Client: What does the starting design look like, and how does it sit? The target is a bacterial 8-oxo-dGTP diphosphatase: MDHHHVAIALISRHGRWLVQQRRAGVPLAGSWEFPGGKVEAGESGATALLREVMEEVGMAVTIDRALPPLTHDYADRRVTLHPFVCTATDAPVACEGQLLRWVTAEELANLEIPAANRALLSHLQAGEGAR

The binder is a nanobody, numbered sequentially along its chain: QVQLQESGGGLVQAGGSLRLSCAASGSISNAVLVGWYRQAPGKEREFVAAIFSDGRIKYADSVKGRFTISRDNAKNTVYLQMNSLKPEDTAVYYCAVISVEGKPQVYWGQGTQVTVSS

Modelled complex:
Amino acid sequence: MDHHHVAIALISRHGRWLVQQRRAGVPLAGSWEFPGGKVEAGESGATALLREVMEEVGMAVTIDRALPPLTHDYADRRVTLHPFVCTATDAPVACEGQLLRWVTAEELANLEIPAANRALLSHLQAGEGAR
Amino acid sequence: QVQLQESGGGLVQAGGSLRLSCAASGSISNAVLVGWYRQAPGKEREFVAAIFSDGRIKYADSVKGRFTISRDNAKNTVYLQMNSLKPEDTAVYYCAVISVEGKPQVYWGQGTQVTVSS
């Protein structure tokens, strides 16, 4: 079983979280997710987070803290999410042509999101990282 | 810790060109990312261009085809060639680096003013 480590950024403003929607024509099109991506060999989770956020949404975030990792088993792989609570003053840009939204935790709970990410909803509803 | 200093800004007429330089105090050859941001008065800072460690280059849509980012690892310097400048390019331009050394964070320069007159 392949095991992937994925860093994700919990970027908040005014009680809302930045999410992006996968474009039409790619796997899981229409699903919403937090900015982030795979941690590469020789790279820390925090460094991967900074790189992926800049690559996808063009933001230079400050990492405030890491949340506990969350592991989810899919049929063909194991995924461990490494969530980081972040702040930034930059405007987000859809660097990959994706849709971007600022959503409340309640709005996010009603969106189509990957199973691995559903465990994060409790952290967002408890006000973790909301500022 | 990497210290960054931008230079090459100034006043230029619309349609003109400028070349910005960013000198780093330490090696950038292993940097995860080197790039440029800009901030106009009263606006949020915005992404301009970046080179990633794997060699990929990304540009903001507003500058594609007009700006070129490059670097010289031997000189620890990042460049931004800005052609066909427009008044909306007026901003303070900041160099940014994500280093593999030290604390995971974005390191910033002091900024250099670019003013494009119509």

Consultant: These structures and binding effects are computed, not measured, and may be mistaken. The nanobody's CDR loops cover a target helix: Val32 meets its Thr47 and Arg51, Leu33 its Met54, Phe52 its Arg51 and Glu55, and Ile98 its Leu50. Framework residues reach the neighboring target loops, around Gly58, Ala60, Asp90 and Ala91.

Client: The first round is F52L, in CDR2. What happens without that ring against the target's Arg51 and Glu55?

Consultant: It ranks worse than the start, our baseline. Leucine keeps Glu55 but loses Arg51, perhaps because it offers less surface than a flat ring.

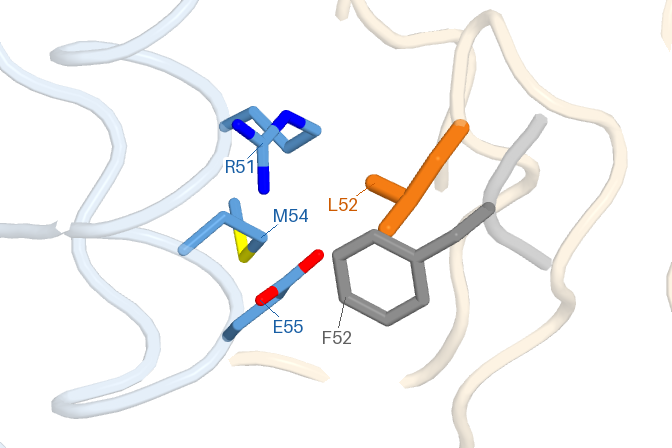
F52L beside target Arg51, Met54 and Glu55, with the old side chain gray, the new one orange and target residues blue. Each close-up shows one of several predicted models, with close polar atoms joined by dashes; only those that persist from model to model count as bonds in the text.

Client: And F52I, at the same spot?

Consultant: The predicted effect is negative. Isoleucine touches both target residues, so simply reaching them seems insufficient; shape probably matters too.

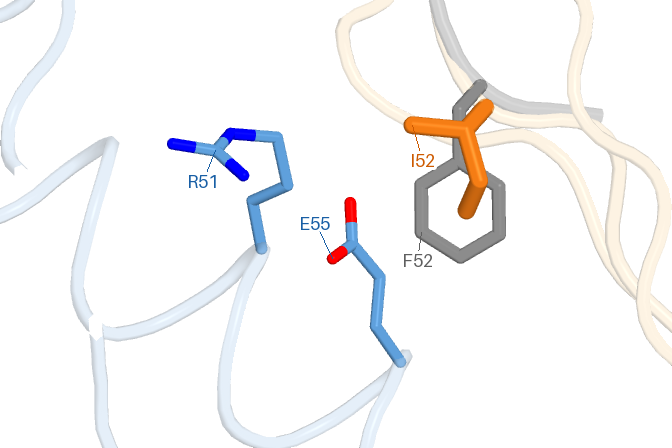
F52I with target Arg51 and Glu55.

Client: What about F52Y, which adds a hydroxyl to that ring?

Consultant: It scores far below the baseline. Tyrosine retains only the target's Glu55. The hydroxyl may be hard to accommodate, shifting the ring off Arg51.

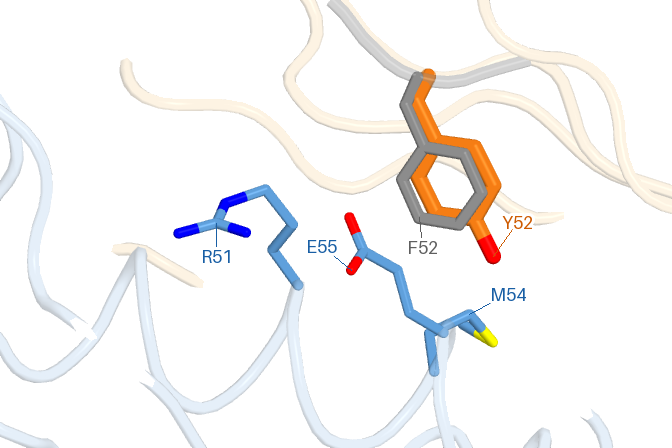
F52Y near target Arg51, Met54 and Glu55.

Client: Next come V32L in CDR1, with P104I and V106I in CDR3. Val32 touches the target's Thr47 and Arg51, Pro104 its Ala46, and Val106 its Ala60.

Consultant: Predicted binding is greatly reduced, and no reliable pose emerges. Three larger side chains might crowd the interface, but none can be singled out.

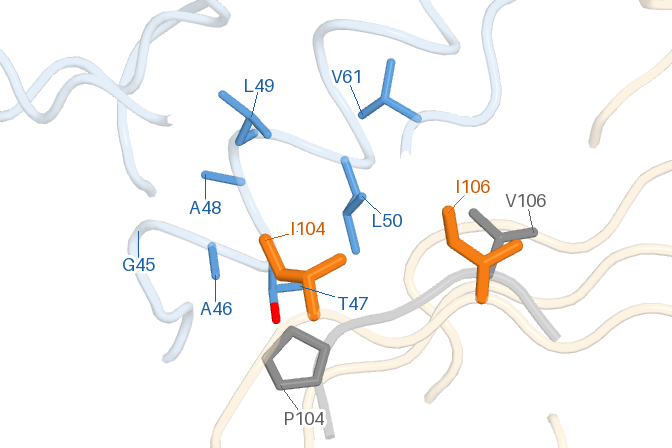
P104I and V106I laid onto the earlier pose, near target Ala46, Thr47, Leu50 and Val61.

Client: How does I98V fare? That CDR3 isoleucine rests on the target's Leu50.

Consultant: It ranks far worse. Valine still reaches Leu50, so the contacts hardly explain so large a drop. One carbon fewer may leave the hydrophobic packing looser.

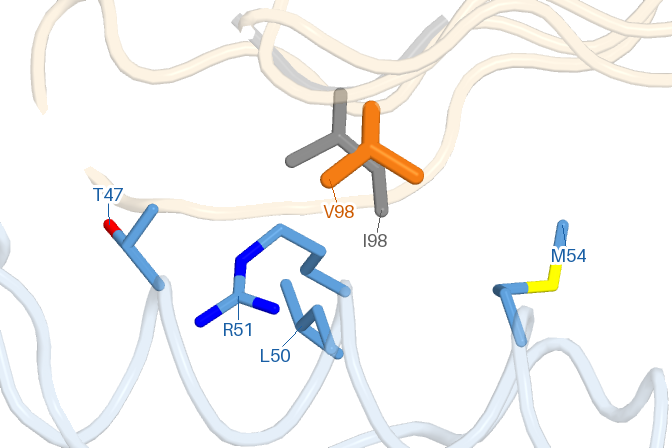
I98V among target Thr47, Leu50, Arg51 and Met54.

Client: Now take L33Y, I57T and K58L. In CDR1, Leu33 touches the target's Met54. In CDR2, Ile57 has no steady contact, while Lys58 lies against the target's Glu55, hydrogen-bonds to its backbone and forms a salt bridge with Glu96.

Consultant: This scores above the start and becomes the baseline. Tyr33 keeps the target's Met54 and hydrogen-bonds to the Met59 backbone. Leu58 lies against Met54 and Glu55, and Thr57 makes no steady contact. The binder's Ala50 also gains Met54. Extra nonpolar cover on that methionine may outweigh the lost salt bridge, though the replacements cannot be credited separately.

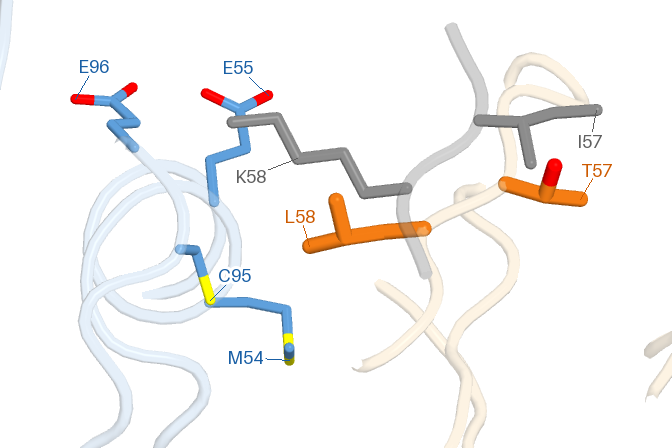
K58L and I57T with target Met54, Glu55, Cys95 and Glu96.

Client: What does A50S do where that CDR2 alanine meets the target's Met54?

Consultant: The predicted effect is negative. Serine has no steady target contact, and the binder's Tyr33 and Tyr37 each lose a hydrogen bond to target backbone. A hydroxyl probably suits the greasy methionine poorly.

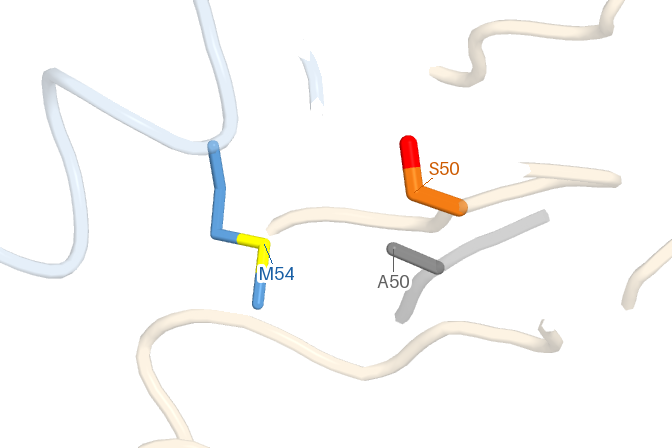
A50S beside target Met54.

Client: And Y33G? It removes the ring that touches the target's Met54 and bonds to the Met59 backbone.

Consultant: Predicted binding is improved, so Gly33 joins the baseline. Glycine only grazes Met54, but the binder's Ile98 now reaches that residue, Val100 meets the target's Thr47, and Tyr37 regains contact with its Gly58. Removing bulk may let these neighbors settle against the target. The tyrosine's hydrogen bond appears dispensable.

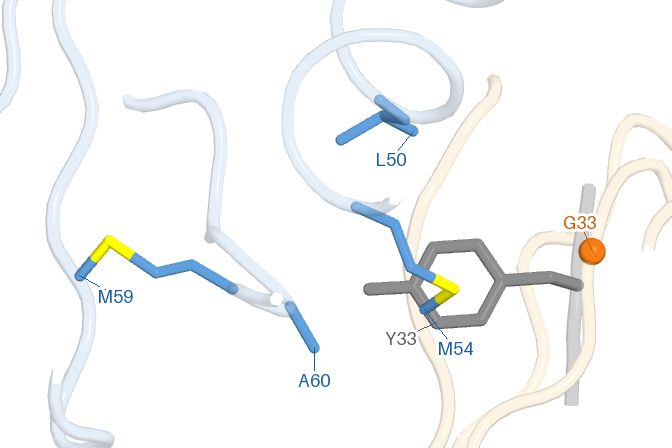
Y33G near target Leu50, Met54, Met59 and Ala60.

Client: What about V100P in CDR3, where valine now touches the target's Thr47?

Consultant: It ranks about level, so Val100 stays. Proline makes the same contact, suggesting that either compact nonpolar residue serves.

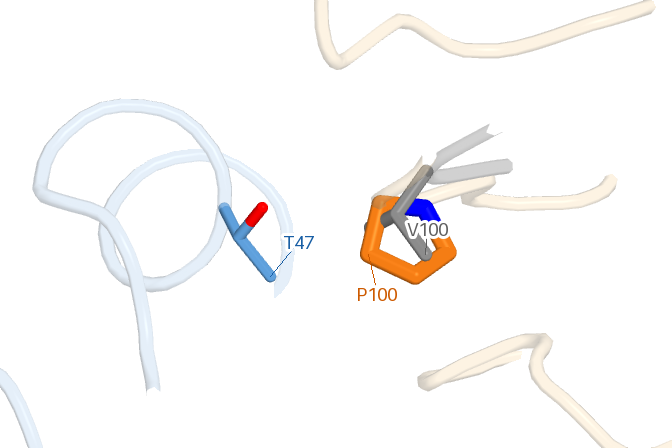
V100P beside target Thr47.

Client: And P104V, replacing the proline against the target's Ala46?

Consultant: Predicted binding is essentially unchanged, and Pro104 stays. Valine touches the target's Ala46 and Thr47, and the binder's Val106 gains Leu50. Additional contacts evidently need not bring a benefit.

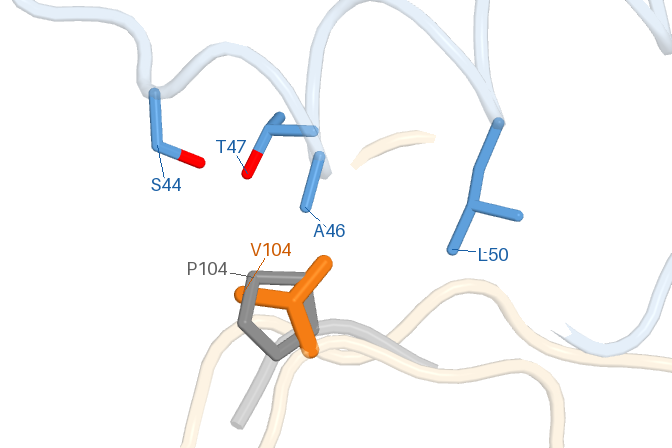
P104V with target Ser44, Ala46, Thr47 and Leu50.

Client: This round combines F52Y, R56N and Q105L. Phe52 now sits on the target's Met54 and Glu55. Arg56, in CDR2, forms a salt bridge with Glu55 but lies near the like-charged Arg51. Gln105, in CDR3, brushes the target's Leu50.

Consultant: The combination scores far below the baseline, with no trustworthy pose. F52Y is already costly alone, and asparagine cannot form the salt bridge, so both could contribute.

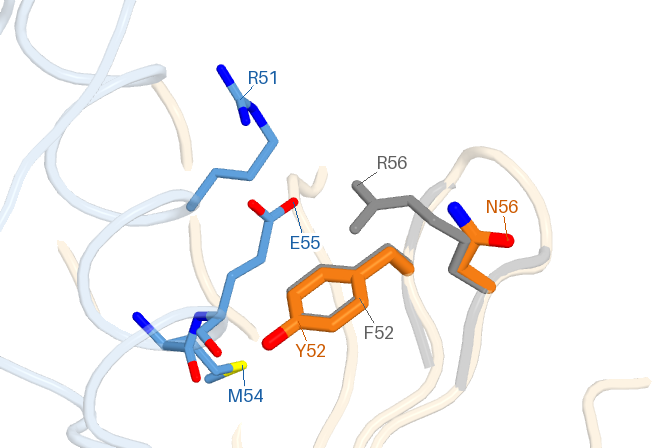
F52Y and R56N laid onto the earlier pose, near target Arg51, Met54 and Glu55.

Client: How about A50T, again at the alanine facing the target's Met54?

Consultant: That ranks worse. Threonine keeps the contact, so the contacts alone give no explanation. Like serine, though, it brings a hydroxyl into a spot that seems to prefer a small nonpolar group.

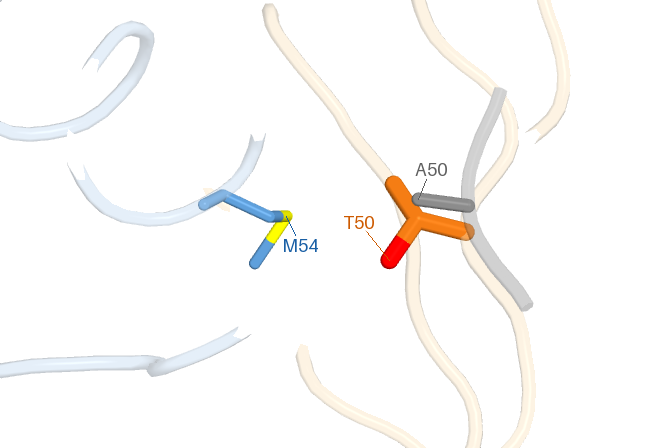
A50T beside target Met54.

Client: Consider R56Y, I98L and P104F. Arg56 pairs with the target's Glu55, Ile98 touches its Leu50 and Met54, and Pro104 its Ala46.

Consultant: Predicted binding is reduced. Leu98 keeps both contacts and adds the target's Ala60, but neither new aromatic ring finds a steady partner. Losing the salt bridge and the Ala46 contact may be the cost; leucine's own effect is unresolved.

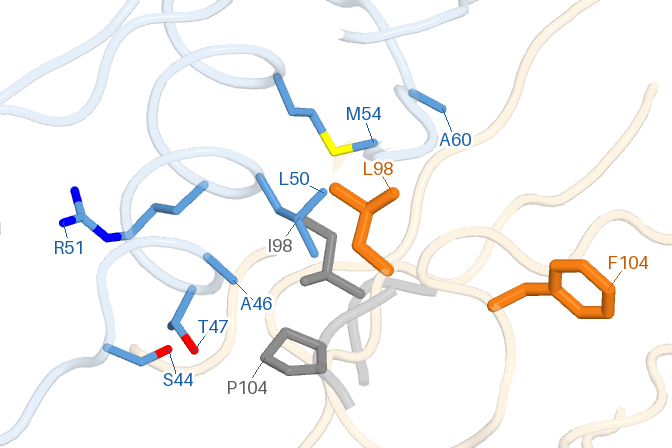
I98L and P104F near target Ala46, Thr47, Leu50, Met54 and Ala60.

Client: What of V32L, I98V and Q105A? Val32 meets the target's Thr47 and Arg51, Ile98 its Leu50 and Met54, and Gln105 just skims Leu50.

Consultant: The predicted effect is strongly negative, although all three positions keep their partners. The contacts don't account for it, but I98V is a plausible contributor, given its earlier result alone.

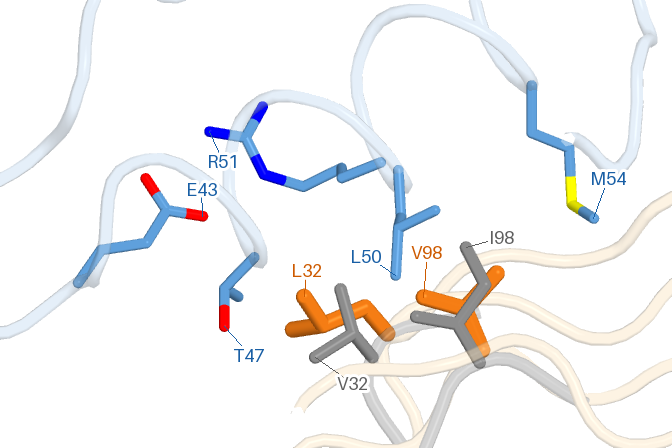
I98V and V32L with target Thr47, Leu50, Arg51 and Met54.

Client: And G35V, F52K and P104L? Gly35, in CDR1, has marginal contact with the target's Met54, Phe52 covers Met54 and Glu55, and Pro104 touches Ala46.

Consultant: This ranks far worse, and its placement is uncertain. Lysine would trade the ring for a positive charge near the target's Arg51, and valine might crowd Met54, but these causes cannot be separated.

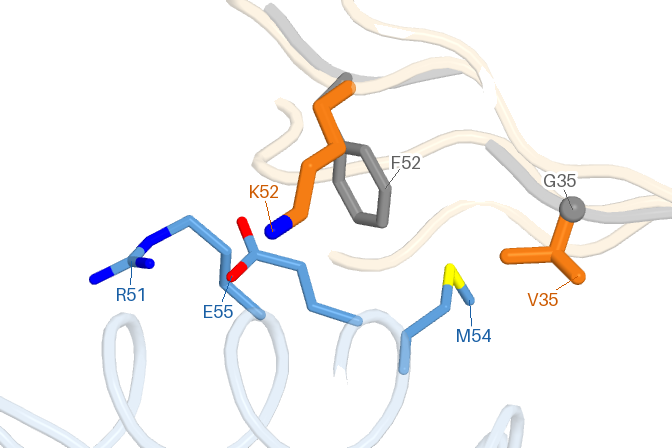
F52K and G35V laid onto the earlier pose, near target Arg51, Met54 and Glu55.

Client: What happens with I98R alone, where isoleucine lies against the target's Leu50 and Met54?

Consultant: Predicted binding is sharply reduced, leaving no dependable pose. A long, charged side chain probably fits badly on that hydrophobic patch, especially with the target's Arg51 nearby.

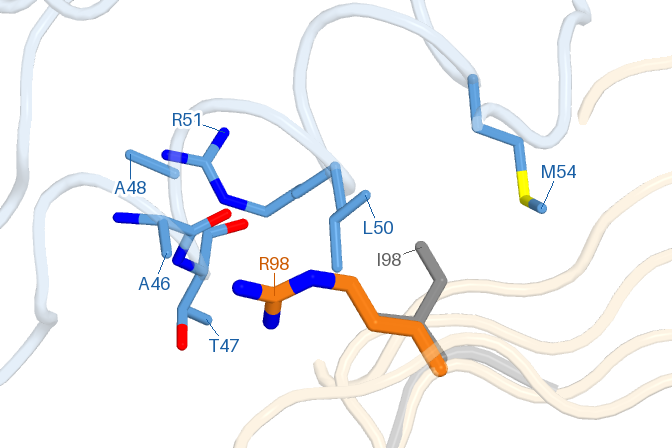
I98R laid onto the earlier pose, among target Thr47, Leu50, Arg51 and Met54.

Client: How do V32E, F52K and I98G fare? Between them, the old residues cover the target's Thr47, Leu50, Arg51, Met54 and Glu55.

Consultant: They score far below the baseline, without a credible pose. Two nonpolar side chains become charged and another disappears, which likely strips away much of the packing on the helix.

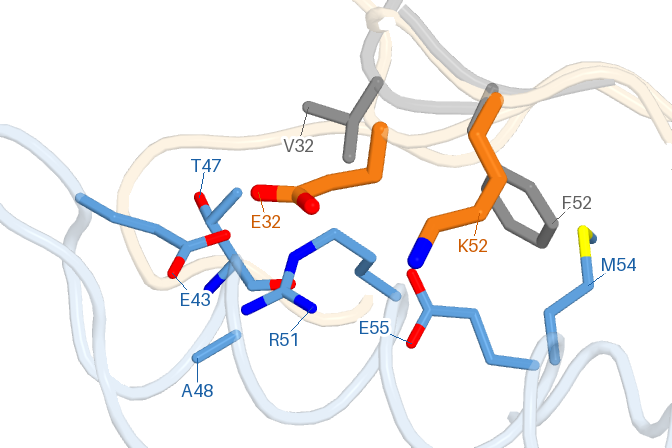
F52K and V32E laid onto the earlier pose, near target Thr47, Arg51, Met54 and Glu55.

Client: And G35I, F52L and P104Y? Gly35 grazes the target's Met54, Phe52 rests on Met54 and Glu55, and Pro104 on Ala46.

Consultant: The variant ranks far worse, and the binder shifts. Ile35 now meets the target's Ala60, Leu52 its Thr47 and Arg51, and Tyr104 its Ala46 and Ile63. The binder's Tyr37 loses its hydrogen bond to the target's Gly58 backbone. Added bulk may displace the binder, though F52L is also unfavorable alone.

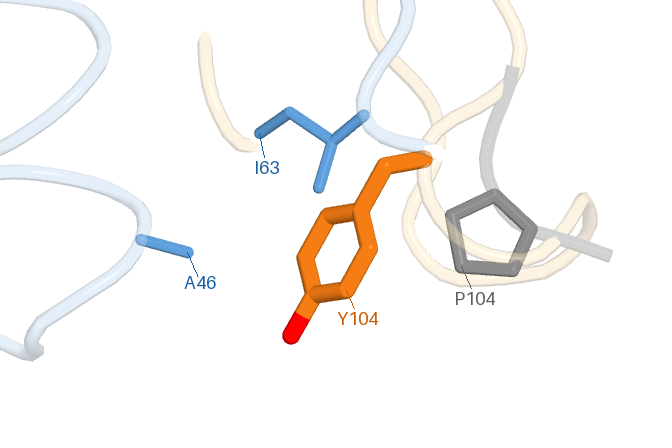
P104Y with target Ala46 and Ile63, the old binder laid onto the new pose.

Client: Which design comes out best overall?

Consultant: The baseline from round eight, carrying L33G, I57T and K58L. It ranks far better than the start, with a confidently predicted interface: QVQLQESGGGLVQAGGSLRLSCAASGSISNAVGVGWYRQAPGKEREFVAAIFSDGRTLYADSVKGRFTISRDNAKNTVYLQMNSLKPEDTAVYYCAVISVEGKPQVYWGQGTQVTVSS

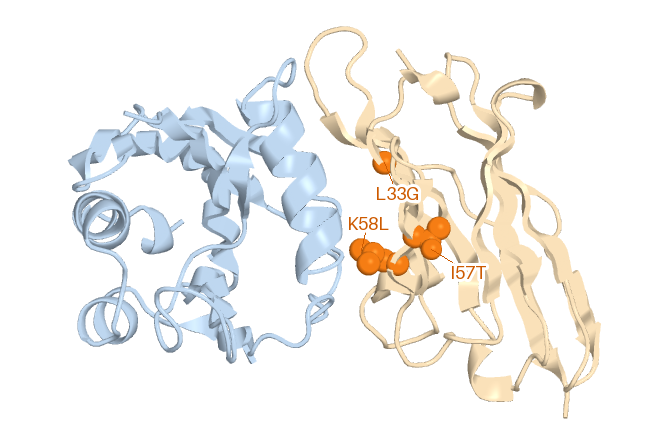
The whole final complex, with the target pale blue, the binder pale orange and the changed side chains as orange spheres.

Client: So what does this target want from a binder?

Consultant: The predictions favor closely fitted nonpolar side chains along its helix: Ile98 on the target's Leu50 and Met54, Phe52 on Met54 and Glu55, and little Ala50 on Met54. Binder position 33 does better as glycine than tyrosine. Leu58 and Thr57 belong to the favored design but are never tested separately. Positions 100 and 104 accept either valine or proline.

Around that core, the binder's Val32 covers the target's Thr47 and Arg51, and Arg56 pairs with Glu55. In the framework, Tyr37 bonds to the target's Gly58 backbone, Glu44 pairs with Arg13, Arg45 bonds to Thr89 and Ala91, and Trp108 rests on Ala60. These contacts are modelled, but their individual worth is untested.

The predictions argue against shortening or charging Ile98, putting a hydroxyl at position 50, or swapping Phe52 for leucine, isoleucine or tyrosine. Extra bulk at position 35 and aromatic rings at 104 are also suspect, though that evidence comes only from combined replacements.